# Antibody substitutions against CutA

The target is the divalent-cation tolerance protein CutA from Sphingomonadales.

Target sequence (residues cited without a prefix): MKAEGPALIWCPFGEEESAAETARALLAEGLVACANIMPEMRSLYIWNGESGEARECGVLFKTDAALLDKAVARLSALPPYDEPAIIGWKADASAPGTAAWLGDLAENHG

Starting antibody Fv (heavy H: and light L:, each numbered sequentially): VH: QVQLVQSGAEVKKPGASVKVSCKAFGYTFTFYYMHWVRQAPGQGLEWVGWINPKKGNTNYAQKFQGRVTMTRDTSISTAYMELSRLRSDDTAVYYCARRHPFPRALDIWGQGTMVTVSS VL: DIQMTQSPSSVSASVGDRVTIACRASESISKSLNWYQQRPGKAPQLLIYAADFLKSGVPSRFSGSGSGTDFTLTINSLQPEDFATYYCQQEVSGIVTFGGGTKLEIK

Predicted structure:
């Protein structure tokens, strides 16, 4: 694929083991180049009209914009038993080496 | 008031099937996964599986693969569990339980349905 | 599947005592561990989630702790209504496993 610049994906998980398993799958499929796992975060939420608090694990994925939609779609299918709040976006700026690294992922995807 | 109301007790012979219902009240049925958990007399809790009522997809414990089917009818906020080829060791109370997606825990339980399998 | 081992299988204690129940996972589950209370003849009820968060309305004499593979449920100043069976439960990758339960008898 032709590189289109860096992109990021945020995905919450219930715990680190599920996050790591999912991250390894996306890495093995060449859809992301990195997953930064934040093993514990305090989540405050409103859900179905109720407010509350929980403990979650967060993952920031790094990829190329050319792969962004495919990575989000794949992540939504893994794991299929949950519907995490996945948000992906393109970066407005990056270090040139970072852009080259992530661009290589897109150009080598196949 | 949030609650889950299950169908009544069932007595079945070995080889038959049973279908248990679980009707949800007081909350948006499709916003929460529904789990099924059973408990044989004097024994512990055993997970059977779950259904996502929004999409209808399921996941079953390996022990029940090929014998259990979980379905739902979103128009009446009701989940179903059907267990086929019943054996005497399927005798148990069967619970439905709502999974809250943020605590990731079974926060509301039905009253249970006794299923007795005997000759 | 991740195996959950509870100990002891039963315990007898007096009103006012401090009771500790252990739960061990066969592999790390971080803090993804829930506790349920089941009174005789009743459905289980969620007591604690994420290892140490008390569900709303649960008395403060209950507490949970642990991370990784080893977890405990503690009841301070035991009350007569605490006579029940307690279950730990994990959920990783959409697979649920319960511990074998601990029956608490109050004398």
């Amino acid at each position: 694929m032709k590189a289109e610049g860096p992109a990021l994906i945020w995905c919450p998980f219930g715990e680190e083991e599920s996050a790591a398993e999912t991250a390894r799958a996306l890495l093995a499929e060449g859809l992301v180049a990195c997953a930064n796992i934040m093993p514990e975060m305090r989540s405050l939420y409103i859900w179905n009209g109720e407010s509350g608090e929980a403990r979650e694990c967060g993952v920031l994925f790094k990829t190329d914009a050319a792969l962004l939609d495919k990575a989000v779609a794949r992540l939504s299918a893994l794991p299929p038993y949950d519907e995490p709040a996945i948000i992906g976006w393109k970066a407005d700026a990056s270090a040139p080496g970072t852009a080259a690294w992530l661009g290589d992922l897109a150009e080598n995807h196949g | 008031q949030v609650q889950l109301v299950q169908s009544g007790a069932e007595v079945k012979k070995p080889g038959a099937s049973v279908k248990v219902s679980c009707k949800a009240f007081g909350y948006t049925f499709t916003f929460y996964y529904m789990h099924w958990v059973r408990q044989a007399p004097g024994q512990g809790l055993e997970w059977v599986g779950w259904i996502n009522p929004k999409k209808g997809n399921t996941n079953y414990a390996q022990k029940f693969q090929g014998r259990v089917t979980m379905t739902r009818d979103t128009s009446i906020s009701t989940a179903y569990m059907e267990l086929s080829r019943l054996r005497s060791d399927d005798t148990a109370v069967y619970y439905c339980a709502r999974r809250h997606p943020f605590p990731r825990a079974l926060d509301i339980w039905g009253q249970g349905t006794m299923v007795t399998v005997s000759s | 599947d991740i195996q959950m081992t509870q100990s002891p299988s039963s315990v007898s204690a007096s009103v006012g005592d401090r009771v500790t129940i252990a739960c061990r996972a066969s592999e790390s589950i971080s803090k993804s561990l829930n506790w349920y209370q089941q009174r005789p003849g009743k459905a289980p009820q969620l007591l604690i989630y994420a290892a140490d968060f008390l569900k709303s309305g649960v008395p403060s004499r209950f507490s949970g702790s642990g991370s990784g593979t080893d977890f405990t449920l503690t009841i301070n100043s035991l009350q007569p209504e605490d006579f029940a069976t307690y279950y730990c439960q994990q959920e990783v990758s959409g697979i649920v496993t319960f511990g074998g339960g601990t029956k608490l008898e109050i004398k």

All structures and binding effects here are computed estimates that experiments would have to confirm.

## Trial 1: H:F102P

Problem: In the starting design, the initial reference, H:Phe102 of CDR-H3 rests against Tyr45 and Trp47. What does proline do here?

Solution: The calculation disfavors it, and the reference stands. No reliable pose emerges, but proline probably sacrifices aromatic contact while constraining the loop.

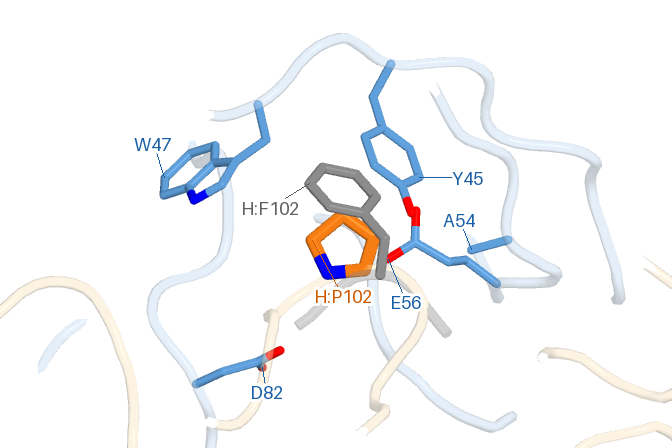
H:F102P near Tyr45, Trp47 and Glu56, with the old side chain gray, the new one orange and target residues blue. These views use one predicted model apiece and draw its polar contacts as dashes; the text goes by what most predictions agree on, which may be fewer bonds.

## Trial 2: H:F102W

Problem: How does tryptophan compare with H:Phe102 against Tyr45 and Trp47?

Solution: It is predicted to impair binding and is dropped. Its placement is uncertain; the double ring may be too bulky for this site.

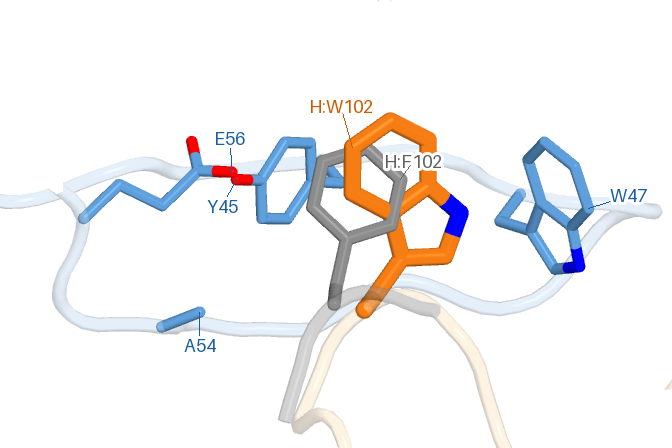
H:F102W with target Tyr45, Trp47, Ala54 and Glu56.

## Trial 3: H:F31M

Problem: H:Phe31 in CDR-H1 contacts Trp47 and Asn48. What happens with methionine?

Solution: The modelled interface improves, making this the new reference. Methionine keeps both partners, perhaps fitting them more easily with its flexible chain. Elsewhere, H:Trp50 gains contact with Pro80, while H:Tyr33 loses its hydrogen bond to the Tyr81 backbone.

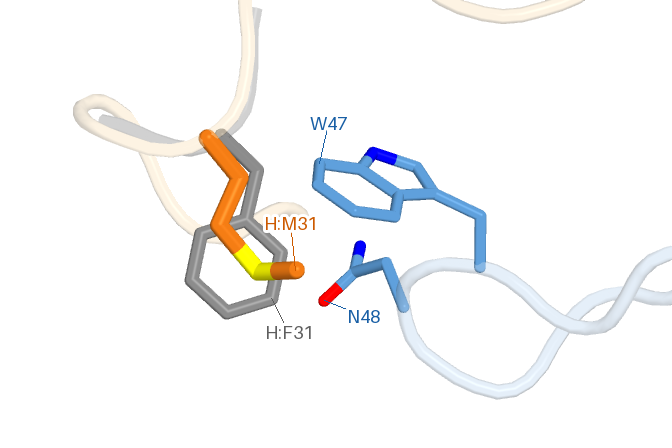
H:F31M beside target Trp47 and Asn48.

## Trial 4: H:F102I

Problem: H:Phe102 now touches Tyr45, Trp47 and Glu56. How does isoleucine fare?

Solution: The substitution is disfavored and set aside. Isoleucine reaches both target rings but not Glu56, and contacts around Pro80 and Tyr81 rearrange. Together, the proline, tryptophan and isoleucine results suggest that a single flat ring fits best.

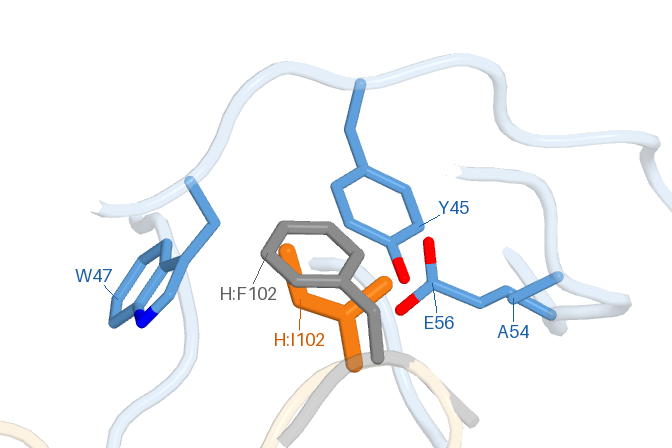
H:F102I with target Tyr45, Trp47, Ala54 and Glu56.

## Trial 5: L:S93Y

Problem: L:Ser93 in CDR-L3 hydrogen-bonds to Glu21 and, through its backbone, to Ser18, and also touches Tyr81. What does tyrosine change?

Solution: Binding is predicted to improve, so L:Tyr93 joins the reference. It lies against the helix residues Glu17, Ser18 and Glu21, and L:Ser32 gains a hydrogen bond to Glu15. Broader coverage of the helix apparently outweighs serine's lost bonds.

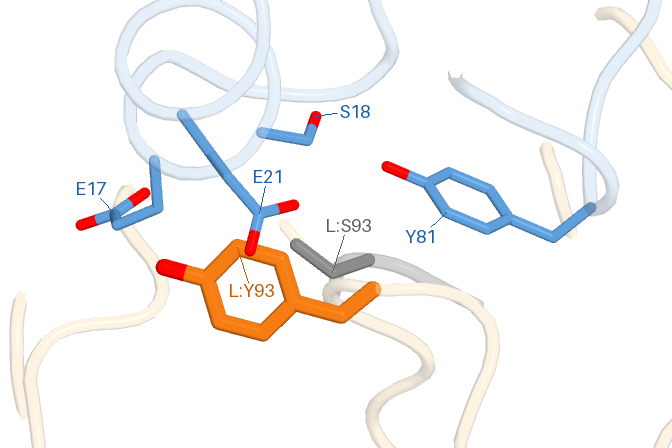
L:S93Y near target Glu17, Ser18, Glu21 and Tyr81.

## Trial 6: L:F53T

Problem: L:Phe53 in CDR-L2 lies along the target strand at Glu53, Ala54 and Arg55. What follows from threonine?

Solution: The modelled interface deteriorates sharply, and the reference stays. The complex cannot be placed with confidence. Threonine is probably too small to cover the strand as a ring does.

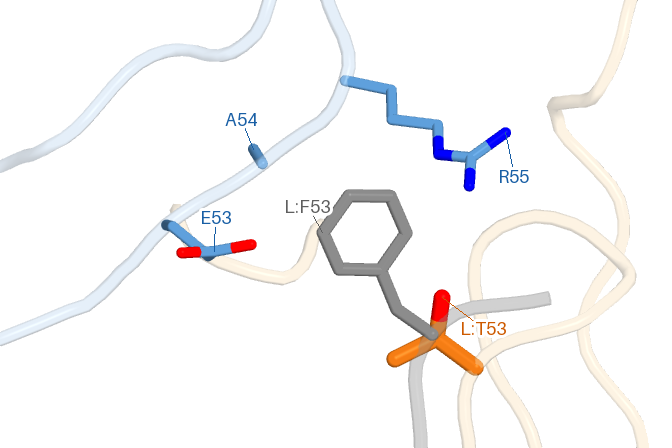
L:F53T beside target Glu53, Ala54 and Arg55.

## Trial 7: L:K31Y and L:F53Y

Problem: L:Lys31 in CDR-L1 forms a salt bridge with Glu40 and touches the similarly charged Arg55. L:Phe53 covers Glu53, Ala54 and Arg55. What if both become tyrosine?

Solution: The calculation favors the pair, and both are carried forward. L:Tyr31 hydrogen-bonds to the backbones of Gly14, Glu56 and Cys57 and nestles among Glu15, Glu40, Arg55 and Glu56. L:Tyr53 keeps phenylalanine's partners. New bonds and reduced charge repulsion plausibly help, although this trial cannot divide the credit.

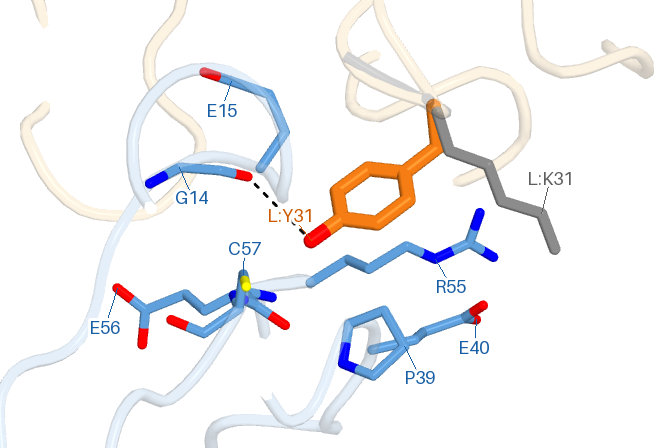
L:K31Y among target Gly14, Glu40, Arg55, Glu56 and Cys57.

## Trial 8: H:Y32F and L:Y93W

Problem: H:Tyr32 in CDR-H1 contacts Trp47 and Asn48, while L:Tyr93 meets Glu17, Ser18 and Glu21. How do phenylalanine and tryptophan, respectively, compare?

Solution: Together they are predicted to impair binding greatly, and neither is kept. H:Phe32 retains its contacts; L:Trp93 trades Glu17 for Pro79 and hydrogen-bonds to Glu21. The H:Lys54–Glu83 salt bridge disappears, as do the L:Ser30–Glu17 and L:Tyr31–Gly14 hydrogen bonds. These losses may explain the result, but neither substitution is isolated.

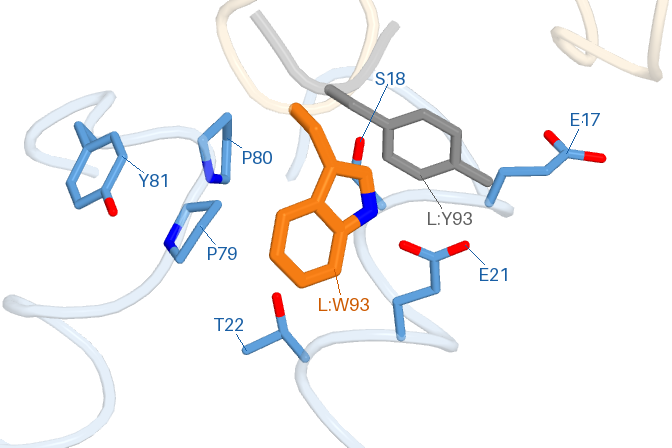
L:Y93W near target Glu17, Ser18, Glu21 and Pro79.

## Trial 9: L:A50G and L:G94S

Problem: L:Ala50 in CDR-L2 touches Arg55 and hydrogen-bonds to it through the antibody backbone. L:Gly94 in CDR-L3 grazes Tyr81. What if they become glycine and serine, respectively?

Solution: This pair is strongly disfavored, leaving the reference unchanged. L:Gly50 keeps only the hydrogen bond, L:Ser94 just brushes Pro79, Pro80 and Tyr81, and L:Tyr31 loses its bonds to the target backbone. Either substitution might shift how the light chain sits.

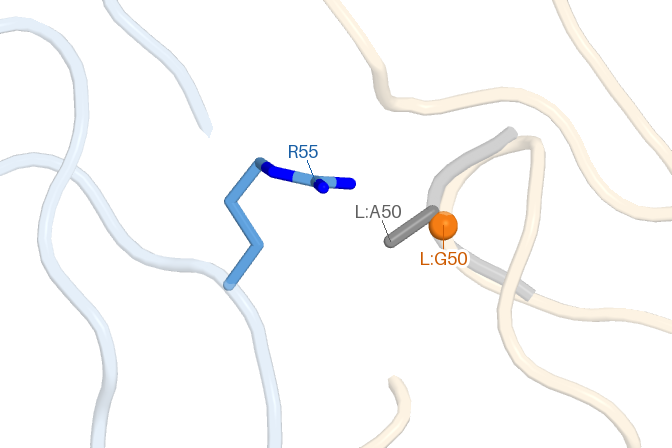
L:A50G beside target Arg55.

## Trial 10: H:M31Y and L:D52Y

Problem: H:Met31 contacts Trp47 and Asn48, its backbone hydrogen-bonding to Trp47. L:Asp52 in CDR-L2 forms a salt bridge with Arg55. What does tyrosine at both positions do?

Solution: The modelled interface deteriorates greatly, and both are discarded. With no dependable pose, removal of the charge partner for Arg55 is only a plausible cause.

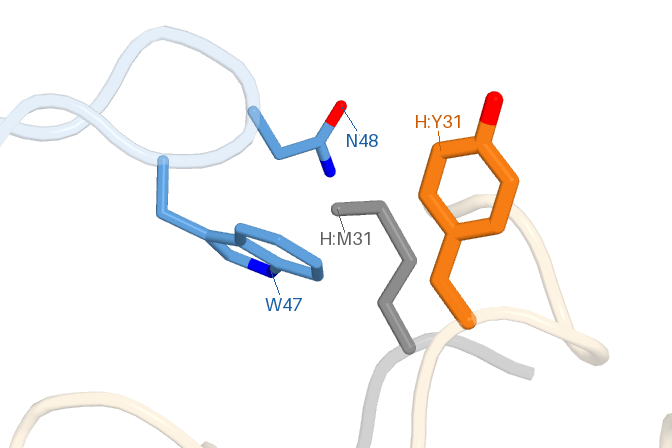
H:M31Y with target Trp47 and Asn48.

## Trial 11: L:Y31Q and L:G94V

Problem: L:Tyr31 bonds to the backbones of Gly14, Glu56 and Cys57, while L:Gly94 skims Tyr81. How do glutamine and valine, respectively, fare?

Solution: The calculation strongly disfavors them, so the reference holds. The geometry is unresolved. Glutamine may fail to replace the ring's contacts, valine may crowd the loop, or both.

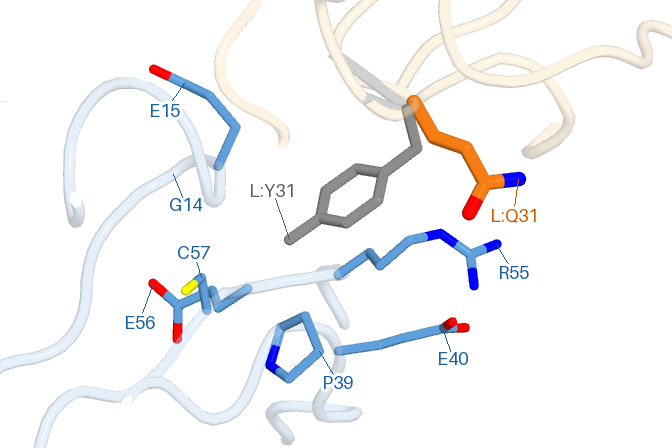
L:Y31Q among target Gly14, Glu40, Arg55, Glu56 and Cys57.

## Trial 12: L:Y93S

Problem: L:Tyr93 covers Glu17, Ser18 and Glu21. What does returning to serine do in the present reference?

Solution: It is predicted to impair binding severely, and tyrosine stays. Serine recovers its bonds to Ser18 and Glu21, but H:Lys54 loses its bridge to Glu83 and L:Tyr31 its bonds to Gly14 and Cys57. The ring may therefore steady distant contacts too.

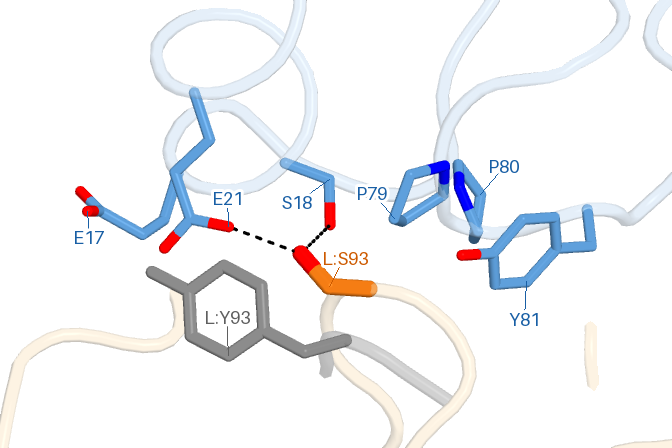
L:Y93S near target Glu17, Ser18 and Glu21.

## Trial 13: H:M31Y

Problem: H:Met31 touches Trp47 and Asn48, with a backbone hydrogen bond to Trp47. What does tyrosine do on its own?

Solution: Predicted binding is essentially unchanged, and the reference keeps methionine. Tyrosine touches both partners without that bond. This tolerance suggests that trial 10 suffers from L:D52Y, alone or in combination.

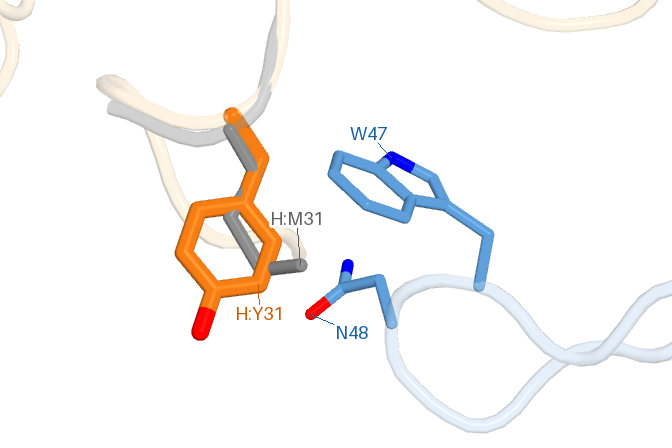
H:M31Y beside target Trp47 and Asn48.

## Trial 14: L:G94A

Problem: L:Gly94 makes only glancing contact with Tyr81. What is the effect of alanine's added methyl group?

Solution: The modelled interface deteriorates sharply, so glycine remains. Alanine contacts Pro80 and Tyr81, and H:Arg104 gains a salt bridge to Glu83, but H:Asn52, H:Lys54 and H:Lys55 all lose their bonds to Glu83. Even a small side chain seems to disturb the fit against this target loop, consistent with the pairs containing serine and valine.

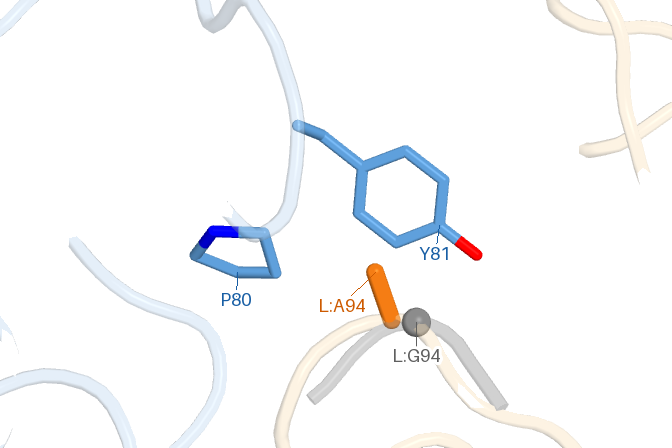
L:G94A next to target Pro80 and Tyr81.

## Trial 15: L:Y49Q

Problem: The framework residue L:Tyr49 hydrogen-bonds to the backbone of Glu53. How does glutamine compare?

Solution: It is heavily disfavored by the calculation and is not adopted. No trustworthy pose is available; the shorter, more flexible glutamine may not reach the strand.

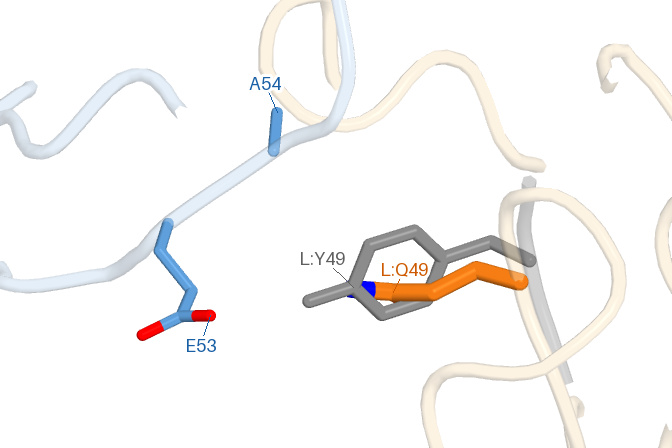
L:Y49Q near target Glu53 and Ala54.

## Trial 16: L:Y53F

Problem: L:Tyr53 rests along Glu53, Ala54 and Arg55. What happens without its hydroxyl?

Solution: Phenylalanine is predicted to impair binding, and tyrosine is retained. The ring keeps the same partners, while L:Tyr31 loses its bond to Gly14. The hydroxyl thus appears to contribute, although its local contacts do not explain how.

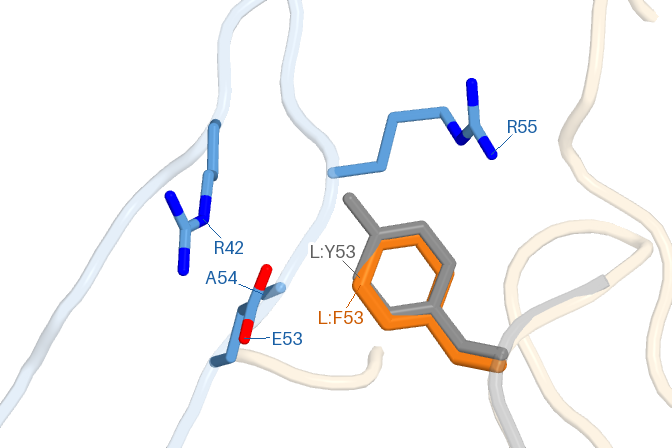
L:Y53F with target Arg42, Glu53, Ala54 and Arg55.

## The overall best design

The best design carries H:F31M, L:K31Y, L:F53Y and L:S93Y. The calculation strongly favors it over the start, and its predicted interface is moderately confident.

Final sequence: VH: QVQLVQSGAEVKKPGASVKVSCKAFGYTFTMYYMHWVRQAPGQGLEWVGWINPKKGNTNYAQKFQGRVTMTRDTSISTAYMELSRLRSDDTAVYYCARRHPFPRALDIWGQGTMVTVSS VL: DIQMTQSPSSVSASVGDRVTIACRASESISYSLNWYQQRPGKAPQLLIYAADYLKSGVPSRFSGSGSGTDFTLTINSLQPEDFATYYCQQEVYGIVTFGGGTKLEIK

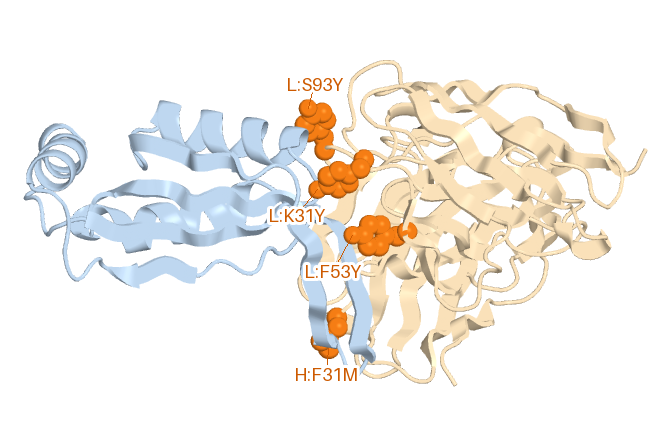
The final complex, with CutA pale blue, the antibody pale orange and side chains that differ from the start as orange spheres.

## What the predictions favor against CutA

At Tyr45 and Trp47, the predictions favor the single ring of H:Phe102 over proline, isoleucine or tryptophan. Nearby, H:Met31 is preferred to phenylalanine, though tyrosine serves about equally.

Along the strand from Glu53 to Cys57, they favor tyrosines: L:Tyr31 and L:Tyr49 bond to the target backbone, and L:Tyr53 covers its surface. L:Ala50 and L:Asp52 complement Arg55, although they, like L:Tyr31, are tested only in pairs. On the helix, L:Tyr93 is preferred to serine.

The acidic Glu56, Asp82 and Glu83 meet positive charges from H:Arg99, H:Arg104, H:Lys54 and H:Lys55, none of which is varied. The predictions argue against adding a side chain at L:Gly94, where alanine disrupts this network, and against replacing the light chain's contacting rings with smaller polar residues.